# Minibinder variants against methylated-DNA--[protein]-cysteine S-methyltransferase

The target was methylated-DNA--[protein]-cysteine S-methyltransferase from Pseudomonadota.

Target sequence: MGTAIFDTALGVFGLGWTDRGLCRVLLPGDAPEIMAERLGRNGARLGSPTREIAALMDRIEDYAEGERVDFSGVTLDLRGAPEFHRRAYDLLLSVPWGETRTYGDLARQLGDVNLSRAVGQAMGANPMPLVIPCHRVLASDGKPGGFSAPGGAASKVKMLALEGVSVGTPAGQMTFGF

Starting binder: MEFRTKTVTVDGRRFTFAAPKSDADLDVVAWIIVDVEDPDGRRFYQTVPRDELPGVTLRMSDDELRARIREILA

Predicted starting complex, target first:
């Protein structure tokens, strides 16, 4: 697996890739040593980024500057993901920058109204946040719900704000400047 | 803040050794972070996994750590 840890205006990102495509994204918030540990668990190796990965790093840098960026063309390696998770991620890949869906919306599209909890589990297990835009999924009341990235729901709110989407602040939670 | 670190330079490149803090041993190296510059001049970091680091600790001298880096790169 190839790896890269790099700076953006949002902070430090991590990427992992295989010969089949992108397999991991780490959002800002962790110390670099924690990112290195998470990327290295699956046999990280030194190696130059491919042209496709270098272009992705440019697009993530642009996103961090507040630009509208489409990640739908990125080649993904989802071999480690269950079939249900892959189906959920395919639906997410079609949610445009600046739009949101609910967990219930996705469950209904997957064909079973009782799948909302399983959709939430798929979002929590998302190996490539941002590129697979799990931050664009909200609870039915418009609140952010959970987010497994560092900073939790606050990171999700920040990403949505960059995309021009305002979400409600949960009771007892404060938004800090940045 | 969960790691102790030590940095050495080999052939102009910086290698940062990181050991996780623990009650038992604060000096066992888990990861190396390596400065890399791609052909277009972008700087980024890569990691070397723990299975490349048997017996490496922060108690080793700088020269011992540099020798280990040269072995990994060989």
């Amino acid at each position: 697996m190839g790896t890269a840890i790099f700076d953006t205006a949002l902070g430090v990102f991590g990427l992992g890739w295989t010969d089949r495509g992108l397999c991991r994204v780490l959002l800002p918030g962790d110390a670099p040593e924690i990112m290195a540990e998470r990327l290295g668990r699956n046999g990280a190796r030194l190696g130059s980024p491919t042209r496709e990965i270098a272009a992705l790093m440019d697009r993530i840098e642009d996103y961090a500057e507040g630009e509208r960026v489409d990640f739908s063309g990125v080649t993904l390696d989802l071999r480690g993901a269950p079939e249900f998770h892959r189906r959920a991620y395919d639906l997410l890949l079609s949610v445009p920058w600046g739009e949101t869906r609910t967990y219930g919306d996705l469950a209904r599209q997957l064909g079973d109204v009782n799948l909302s909890r399983a959709v939430g589990q798929a979002m929590g297990a998302n190996p490539m946040p941002l590129v697979i835009p799990c931050h664009r999924v909200l609870a039915s009341d418009g609140k952010p719900g959970g987010f497994s990235a560092p900073g939790g729901a606050a990171s999700k709110v920040k990403m949505l704000a960059l995309e021009g989407v305002s979400v409600g602040t949960p009771a007892g939670q404060m938004t800090f400047g940045f | 803040m969960e790691f102790r670190t030590k940095t050495v330079t080999v052939d102009g490149r910086r290698f940062t050794f990181a050991a996780p803090k623990s009650d038992a041993d604060l000096d066992v190296v888990a990861w190396i972070i390596v400065d890399v510059e791609d052909p277009d001049g972008r700087r980024f970091y890569q990691t070397v996994p723990r299975d490349e680091l048997p017996g490496v600790t922060l108690r080793m001298s700088d020269d011992e750590l540099r020798a280990r880096i040269r072995e990994i790169l060989a």

Every structure here was predicted, and every binding outcome was inferred from those structures without measurement.

## Step 1: R42E and Q46L

Swapping R42E and Q46L together on binder strand 4 made predicted binding weaker. In the parent sequence, the best design so far, R42 formed salt bridges with target D58 and E61, while Q46 hydrogen-bonded to the backbone of target T3 and G47. The variant could not be placed reliably. Glutamate may have repelled the acidic pair, and leucine's side chain cannot hydrogen-bond, but the effects were not separated. Neither swap was kept.

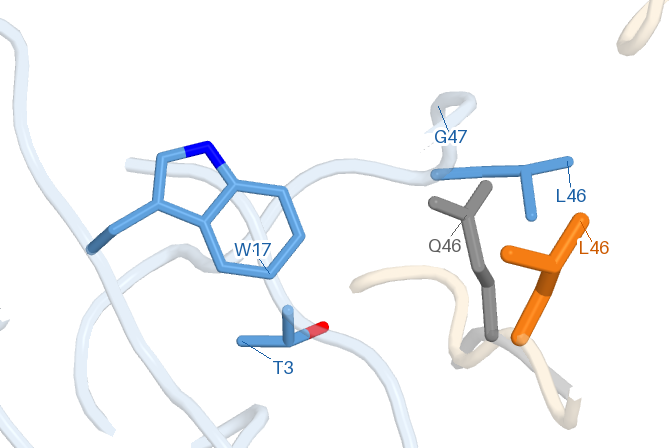
Binder Q46L is shown with the old side chain in gray, the new one in orange, and target T3, W17, L46 and G47 in blue. Only one of the repeated predictions is pictured each time, with dashes for its possible hydrogen bonds; the discussion ignores those that don't recur across predictions.

## Step 2: Y45H

With Y45H on strand 4, predicted binding was essentially unchanged, and the parent sequence stayed. Tyrosine had rested against target I5 and shared a backbone hydrogen bond with it. Histidine might have done likewise, but the modelled complex was too uncertain to tell.

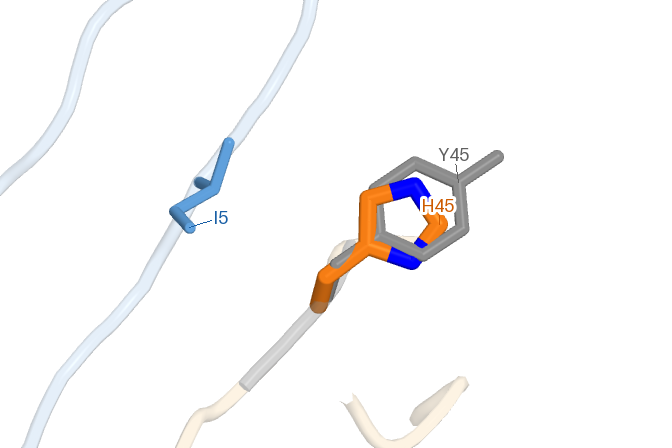
Binder Y45H is shown beside target I5.

## Step 3: R42N

R42N reduced predicted binding and was dropped. Arginine had reached a target helix, touching M57, hydrogen-bonding to the A54 backbone and pairing with D58 and E61. Asparagine's contacts were unresolved, but a short, neutral side chain probably could not replace those salt bridges.

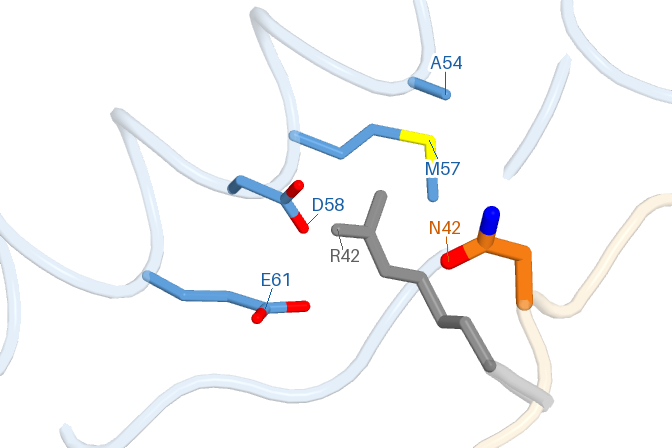
Binder R42N appears with target A54, M57, D58 and E61.

## Step 4: W31F

Computed binding went up sharply with W31F on strand 3, and the variant became the parent sequence. Tryptophan had lain against A36 and E37 of a target helix. Phenylalanine kept both contacts and added target E33, while binder M1 came to touch target E37. The smaller ring may have fitted this helix surface more closely.

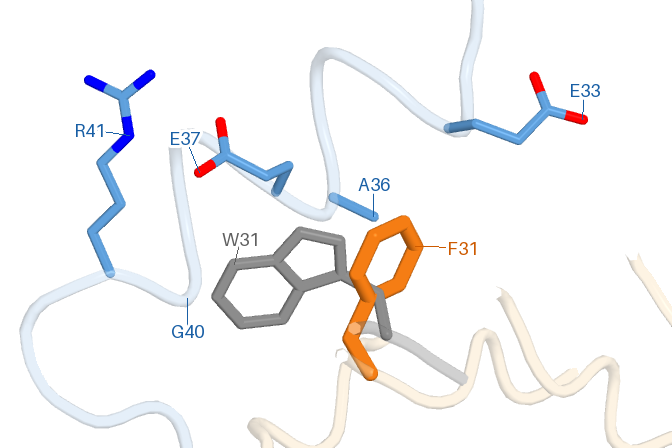
Binder W31F is drawn with target E33, A36, E37, G40 and R41.

## Step 5: F44N

After F44N on strand 4, predicted binding was much weaker, so F44 stayed. Its ring had occupied a hydrophobic patch formed by target A4, F6, P49 and M57. No dependable arrangement emerged for the variant, whose small, polar asparagine was presumably a poor match for that surface.

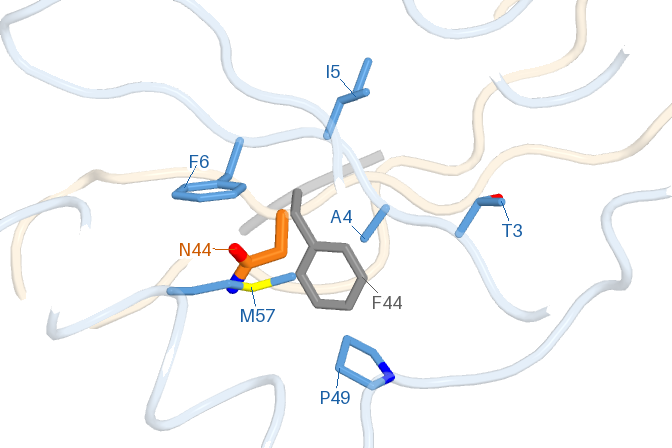
Binder F44N is shown among target A4, F6, P49 and M57.

## Step 6: F44L

F44L greatly reduced predicted binding and was discarded. Leucine preserved the hydrophobic character of the position, yet its contacts could not be established. This suggested that the target patch around F6 and M57 called for the size or flat face of a ring as well.

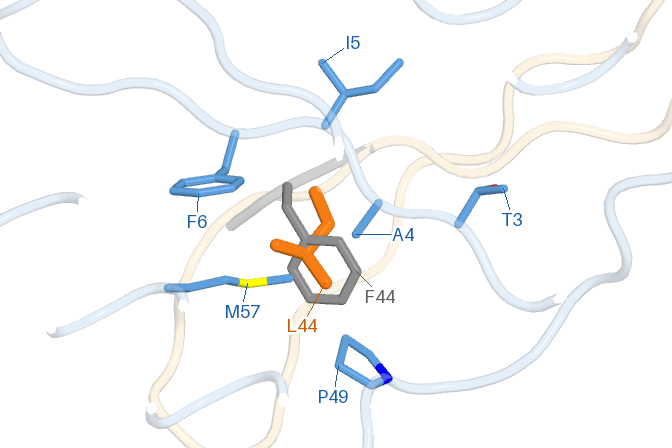
Binder F44L appears with target A4, F6, P49 and M57.

## Step 7: Q46G

With Q46G, computed binding went down steeply, and the parent sequence was retained. Glycine removed the side chain that had hydrogen-bonded to the backbone of target T3 and G47. Its flexibility might also have loosened strand 4, although the binder's placement was too doubtful to check either explanation.

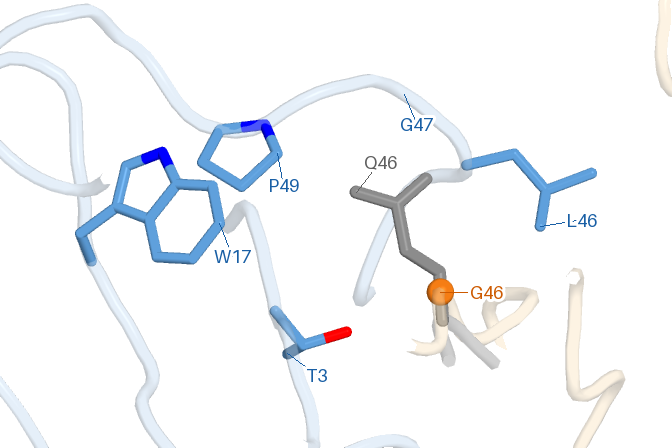
Binder Q46G is drawn near target T3, W17, L46 and G47.

## Step 8: R42N and Y45E

Combining R42N and Y45E left predicted binding much weaker, and neither was carried forward. The swaps removed the arginine that paired with target D58 and E61 and the ring that covered target I5; the new contacts were uncertain. R42N had been unfavorable alone in an earlier parent sequence, so the share due to Y45E was unknown.

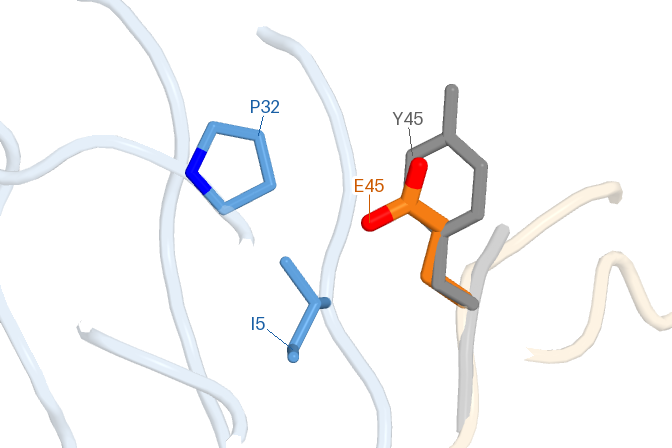
Binder Y45E is shown with target I5 and P32, with the variant laid onto the parent sequence's pose.

## Step 9: Y45V

Predicted binding was greatly reduced by Y45V, which was not kept. Like tyrosine, valine touched target I5 and made the backbone hydrogen bond with it. The contacts therefore did not explain the loss.

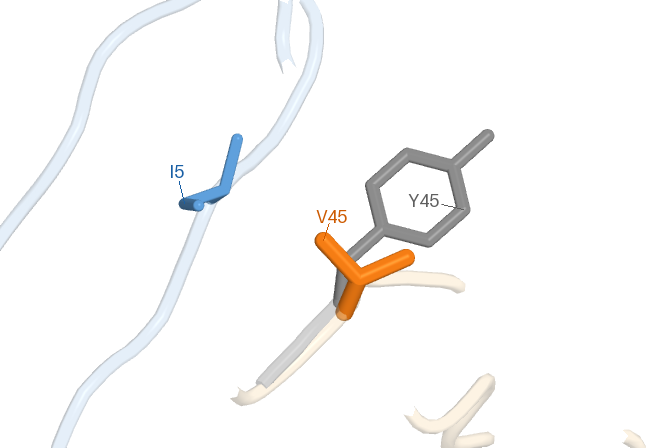
Binder Y45V appears next to target I5.

## Step 10: F44I

F44I sent computed binding far down, leaving the parent sequence as it was. Isoleucine could not be located with confidence on the patch of target A4, F6, P49 and M57. Like asparagine and leucine, it lacked the broad aromatic ring that seemed to span those residues.

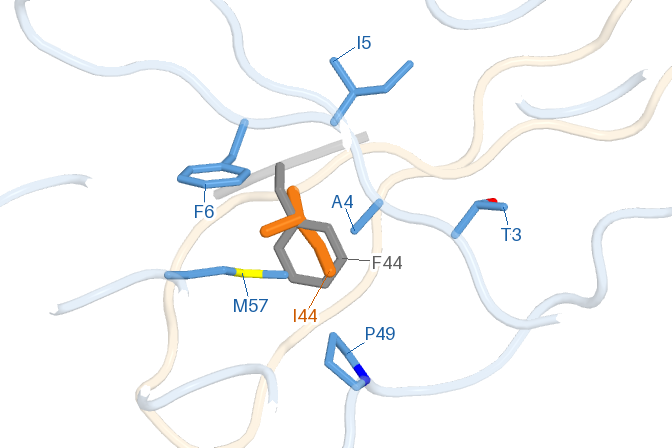
Binder F44I is drawn with target A4, F6, P49 and M57.

## Step 11: P49A

Predicted binding was stronger with P49A on binder strand 4, and the swap joined W31F in the parent sequence. Proline had touched A44 in a target loop. Alanine contacted target G40, G43 and A44 and formed a backbone hydrogen bond with A44, while binder E52 gained contact with target R45. Proline has no backbone NH, so supplying one plausibly allowed the new bond.

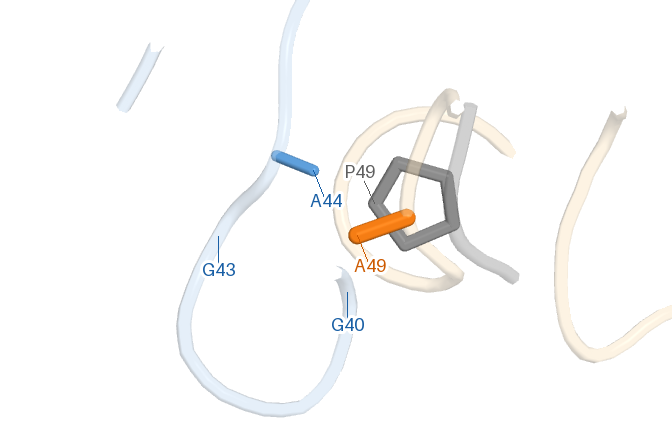
Binder P49A is shown beside target G40, G43 and A44.

## Step 12: F31V and Q46N

Together, F31V and Q46N greatly reduced predicted binding, and both were dropped. F31 had lain against target E33, A36 and E37, whereas valine found no consistent partner. Binder N46 touched target L46 and kept the hydrogen bond to target G47, but lost the one to target T3.

The binder also shifted. Its A18, V29 and A30 met target E33, E37 and A36, respectively, while its F3 left target E37 and its I33 left target E33 and A36. Either shortened side chain could have contributed to the loss.

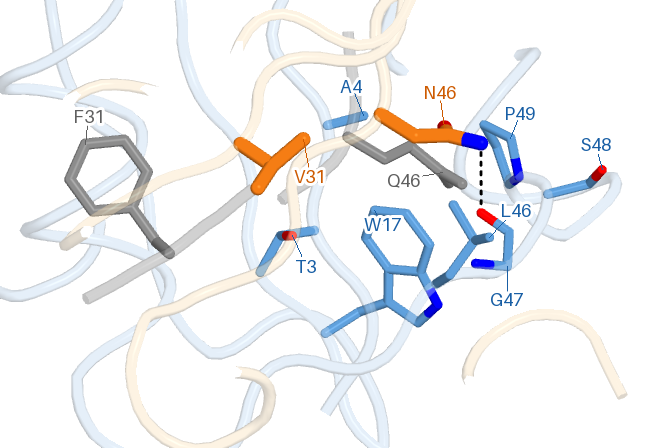
Binder Q46N and F31V are shown in a close-up that includes target T3, W17, L46 and G47.

## Step 13: Q46K

Q46K made predicted binding much weaker and was set aside. The prediction gave no trustworthy position for lysine. Although long enough, it probably could not reproduce the hydrogen bonds from glutamine's amide to the backbone of target T3 and G47.

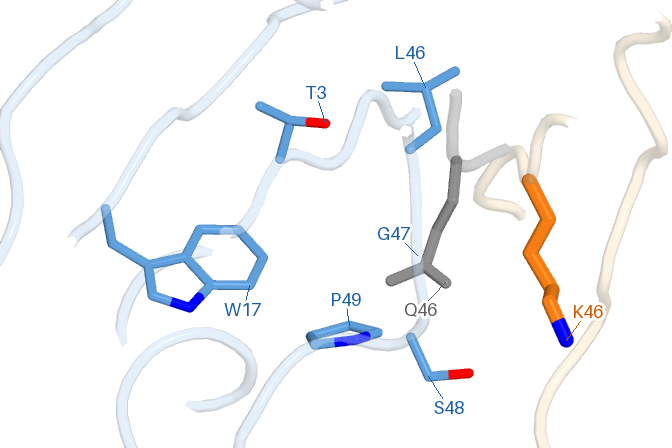
Binder Q46K appears with target T3, W17, L46 and G47.

## Step 14: R42M

Computed binding went down a long way with R42M, so arginine remained. Methionine kept the contact with target M57 and also touched target F6 and E61. However, it lost the hydrogen bond to the target A54 backbone and the salt bridge with target D58. Packing apparently could not compensate for those polar interactions.

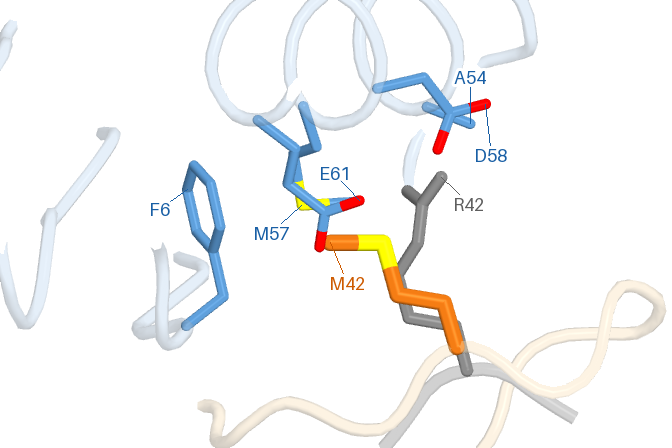
Binder R42M is drawn among target F6, A54, M57, D58 and E61.

## Step 15: R42A and E52I

With R42A and E52I, predicted binding was much weaker, and neither swap was retained. In the parent sequence, R42 formed a salt bridge with target D58, and E52, in a binder loop, formed one with target R45. The variant's geometry was unreliable, but neither replacement could supply a charge. Losing either pairing may have mattered.

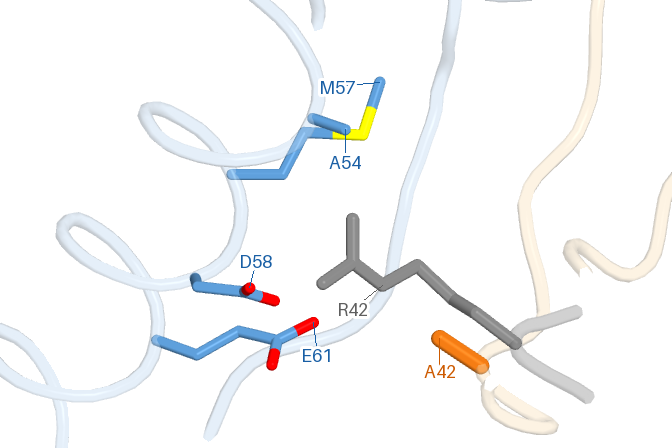
Binder R42A is shown with target A54, M57, D58 and E61.

## Step 16: Q46V

Predicted binding was sharply reduced by Q46V, and glutamine stayed. Valine touched target T3 but made neither of glutamine's hydrogen bonds to the T3 and G47 backbone. Binder Y45 gained contact with target P32, which seemingly did not offset the missing bonds.

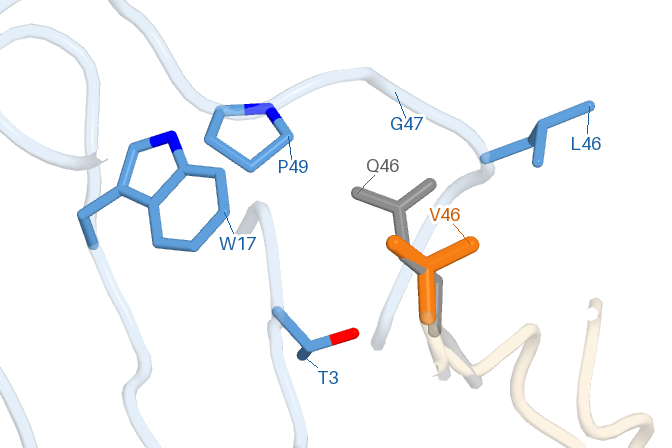
Binder Q46V appears near target T3, W17, L46 and G47.

## Step 17: Y45Q and T47V

The strand 4 swaps Y45Q and T47V improved predicted binding, and both entered the parent sequence. Q45 gave up tyrosine's packing against target I5 but preserved the backbone hydrogen bond. V47 retained threonine's backbone hydrogen bond to target T3 and its contacts with target T3 and A36, and added target A44. A nonpolar side chain may have suited those alanines, although neither swap was tested alone.

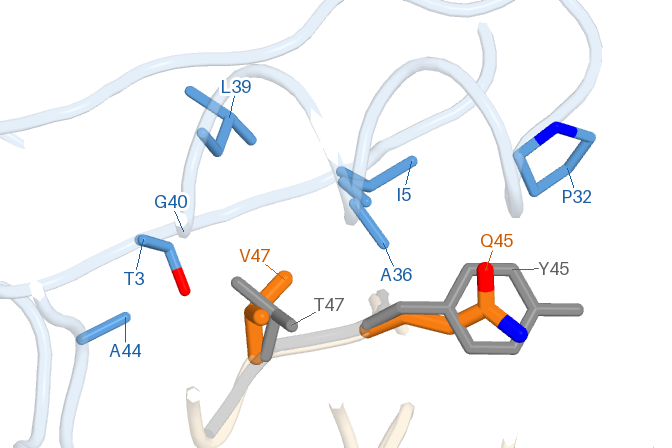
Binder T47V and Y45Q are drawn with target T3, I5, P32, A36 and A44.

## Step 18: I33R

With I33R on strand 3, computed binding went down heavily, and the swap was rejected. Isoleucine had touched target E33 and A36, whereas arginine kept only A36. Binder F3 lost target E33 and E37, and binder F31 lost target E33. Binder R13, F15 and R42 gained contacts with target S48, L46 and A54, respectively. Despite the nearby acids, arginine formed no salt bridge and appeared to disrupt packing along the helix.

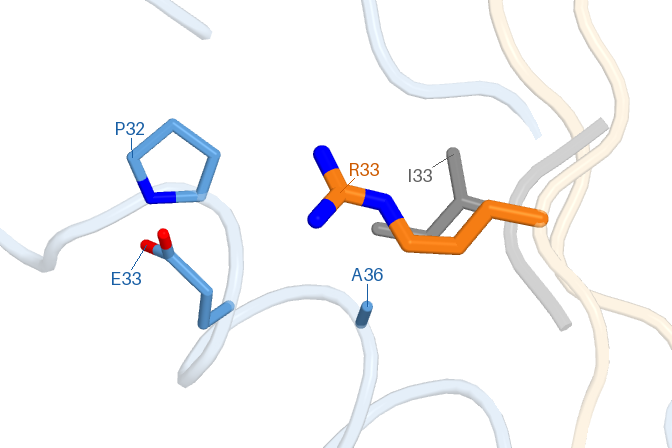
Binder I33R is shown beside target P32, E33 and A36.

## The design with W31F, Y45Q, T47V and P49A

The best design overall carried W31F, Y45Q, T47V and P49A. Its predicted binding was much stronger than that of the starting binder, and its interface was modelled with confidence.

Final binder: MEFRTKTVTVDGRRFTFAAPKSDADLDVVAFIIVDVEDPDGRRFQQVVARDELPGVTLRMSDDELRARIREILA

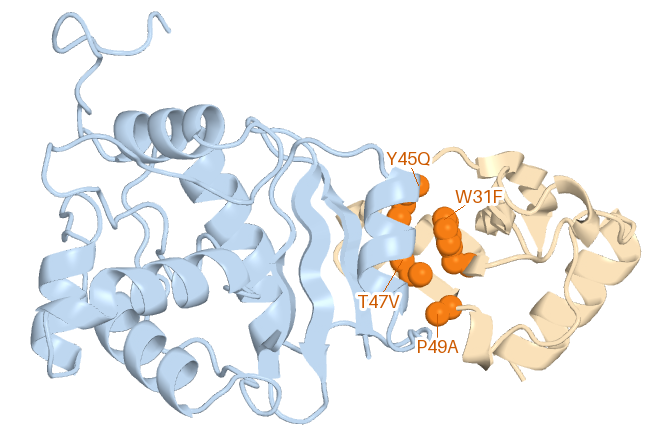
The whole final complex is shown with the target in pale blue, the binder in pale orange and the side chains that differ from the start as orange spheres.

On binder strand 4, the predictions favored arginine at 42 to reach target A54 and D58, phenylalanine at 44 to cover target A4, F6, P49 and M57, and glutamine at 46 to hydrogen-bond to the target backbone at T3 and G47. They also favored alanine over proline at 49, where the backbone bonded to target A44. Glutamine at 45 and valine at 47 were favored as a pair. On strand 3, the preference was for phenylalanine at 31 and isoleucine at 33, lying with binder F3 against the target helix bearing E33, A36 and E37.

The predictions argued against neutral or acidic residues at binder position 42, nonaromatic ones at 44, valine at 45, loss of the long amide at 46, and arginine at 33. They favored hydrophobic side chains only where the shape fitted, and polar ones where the target offered a reachable charge or backbone partner.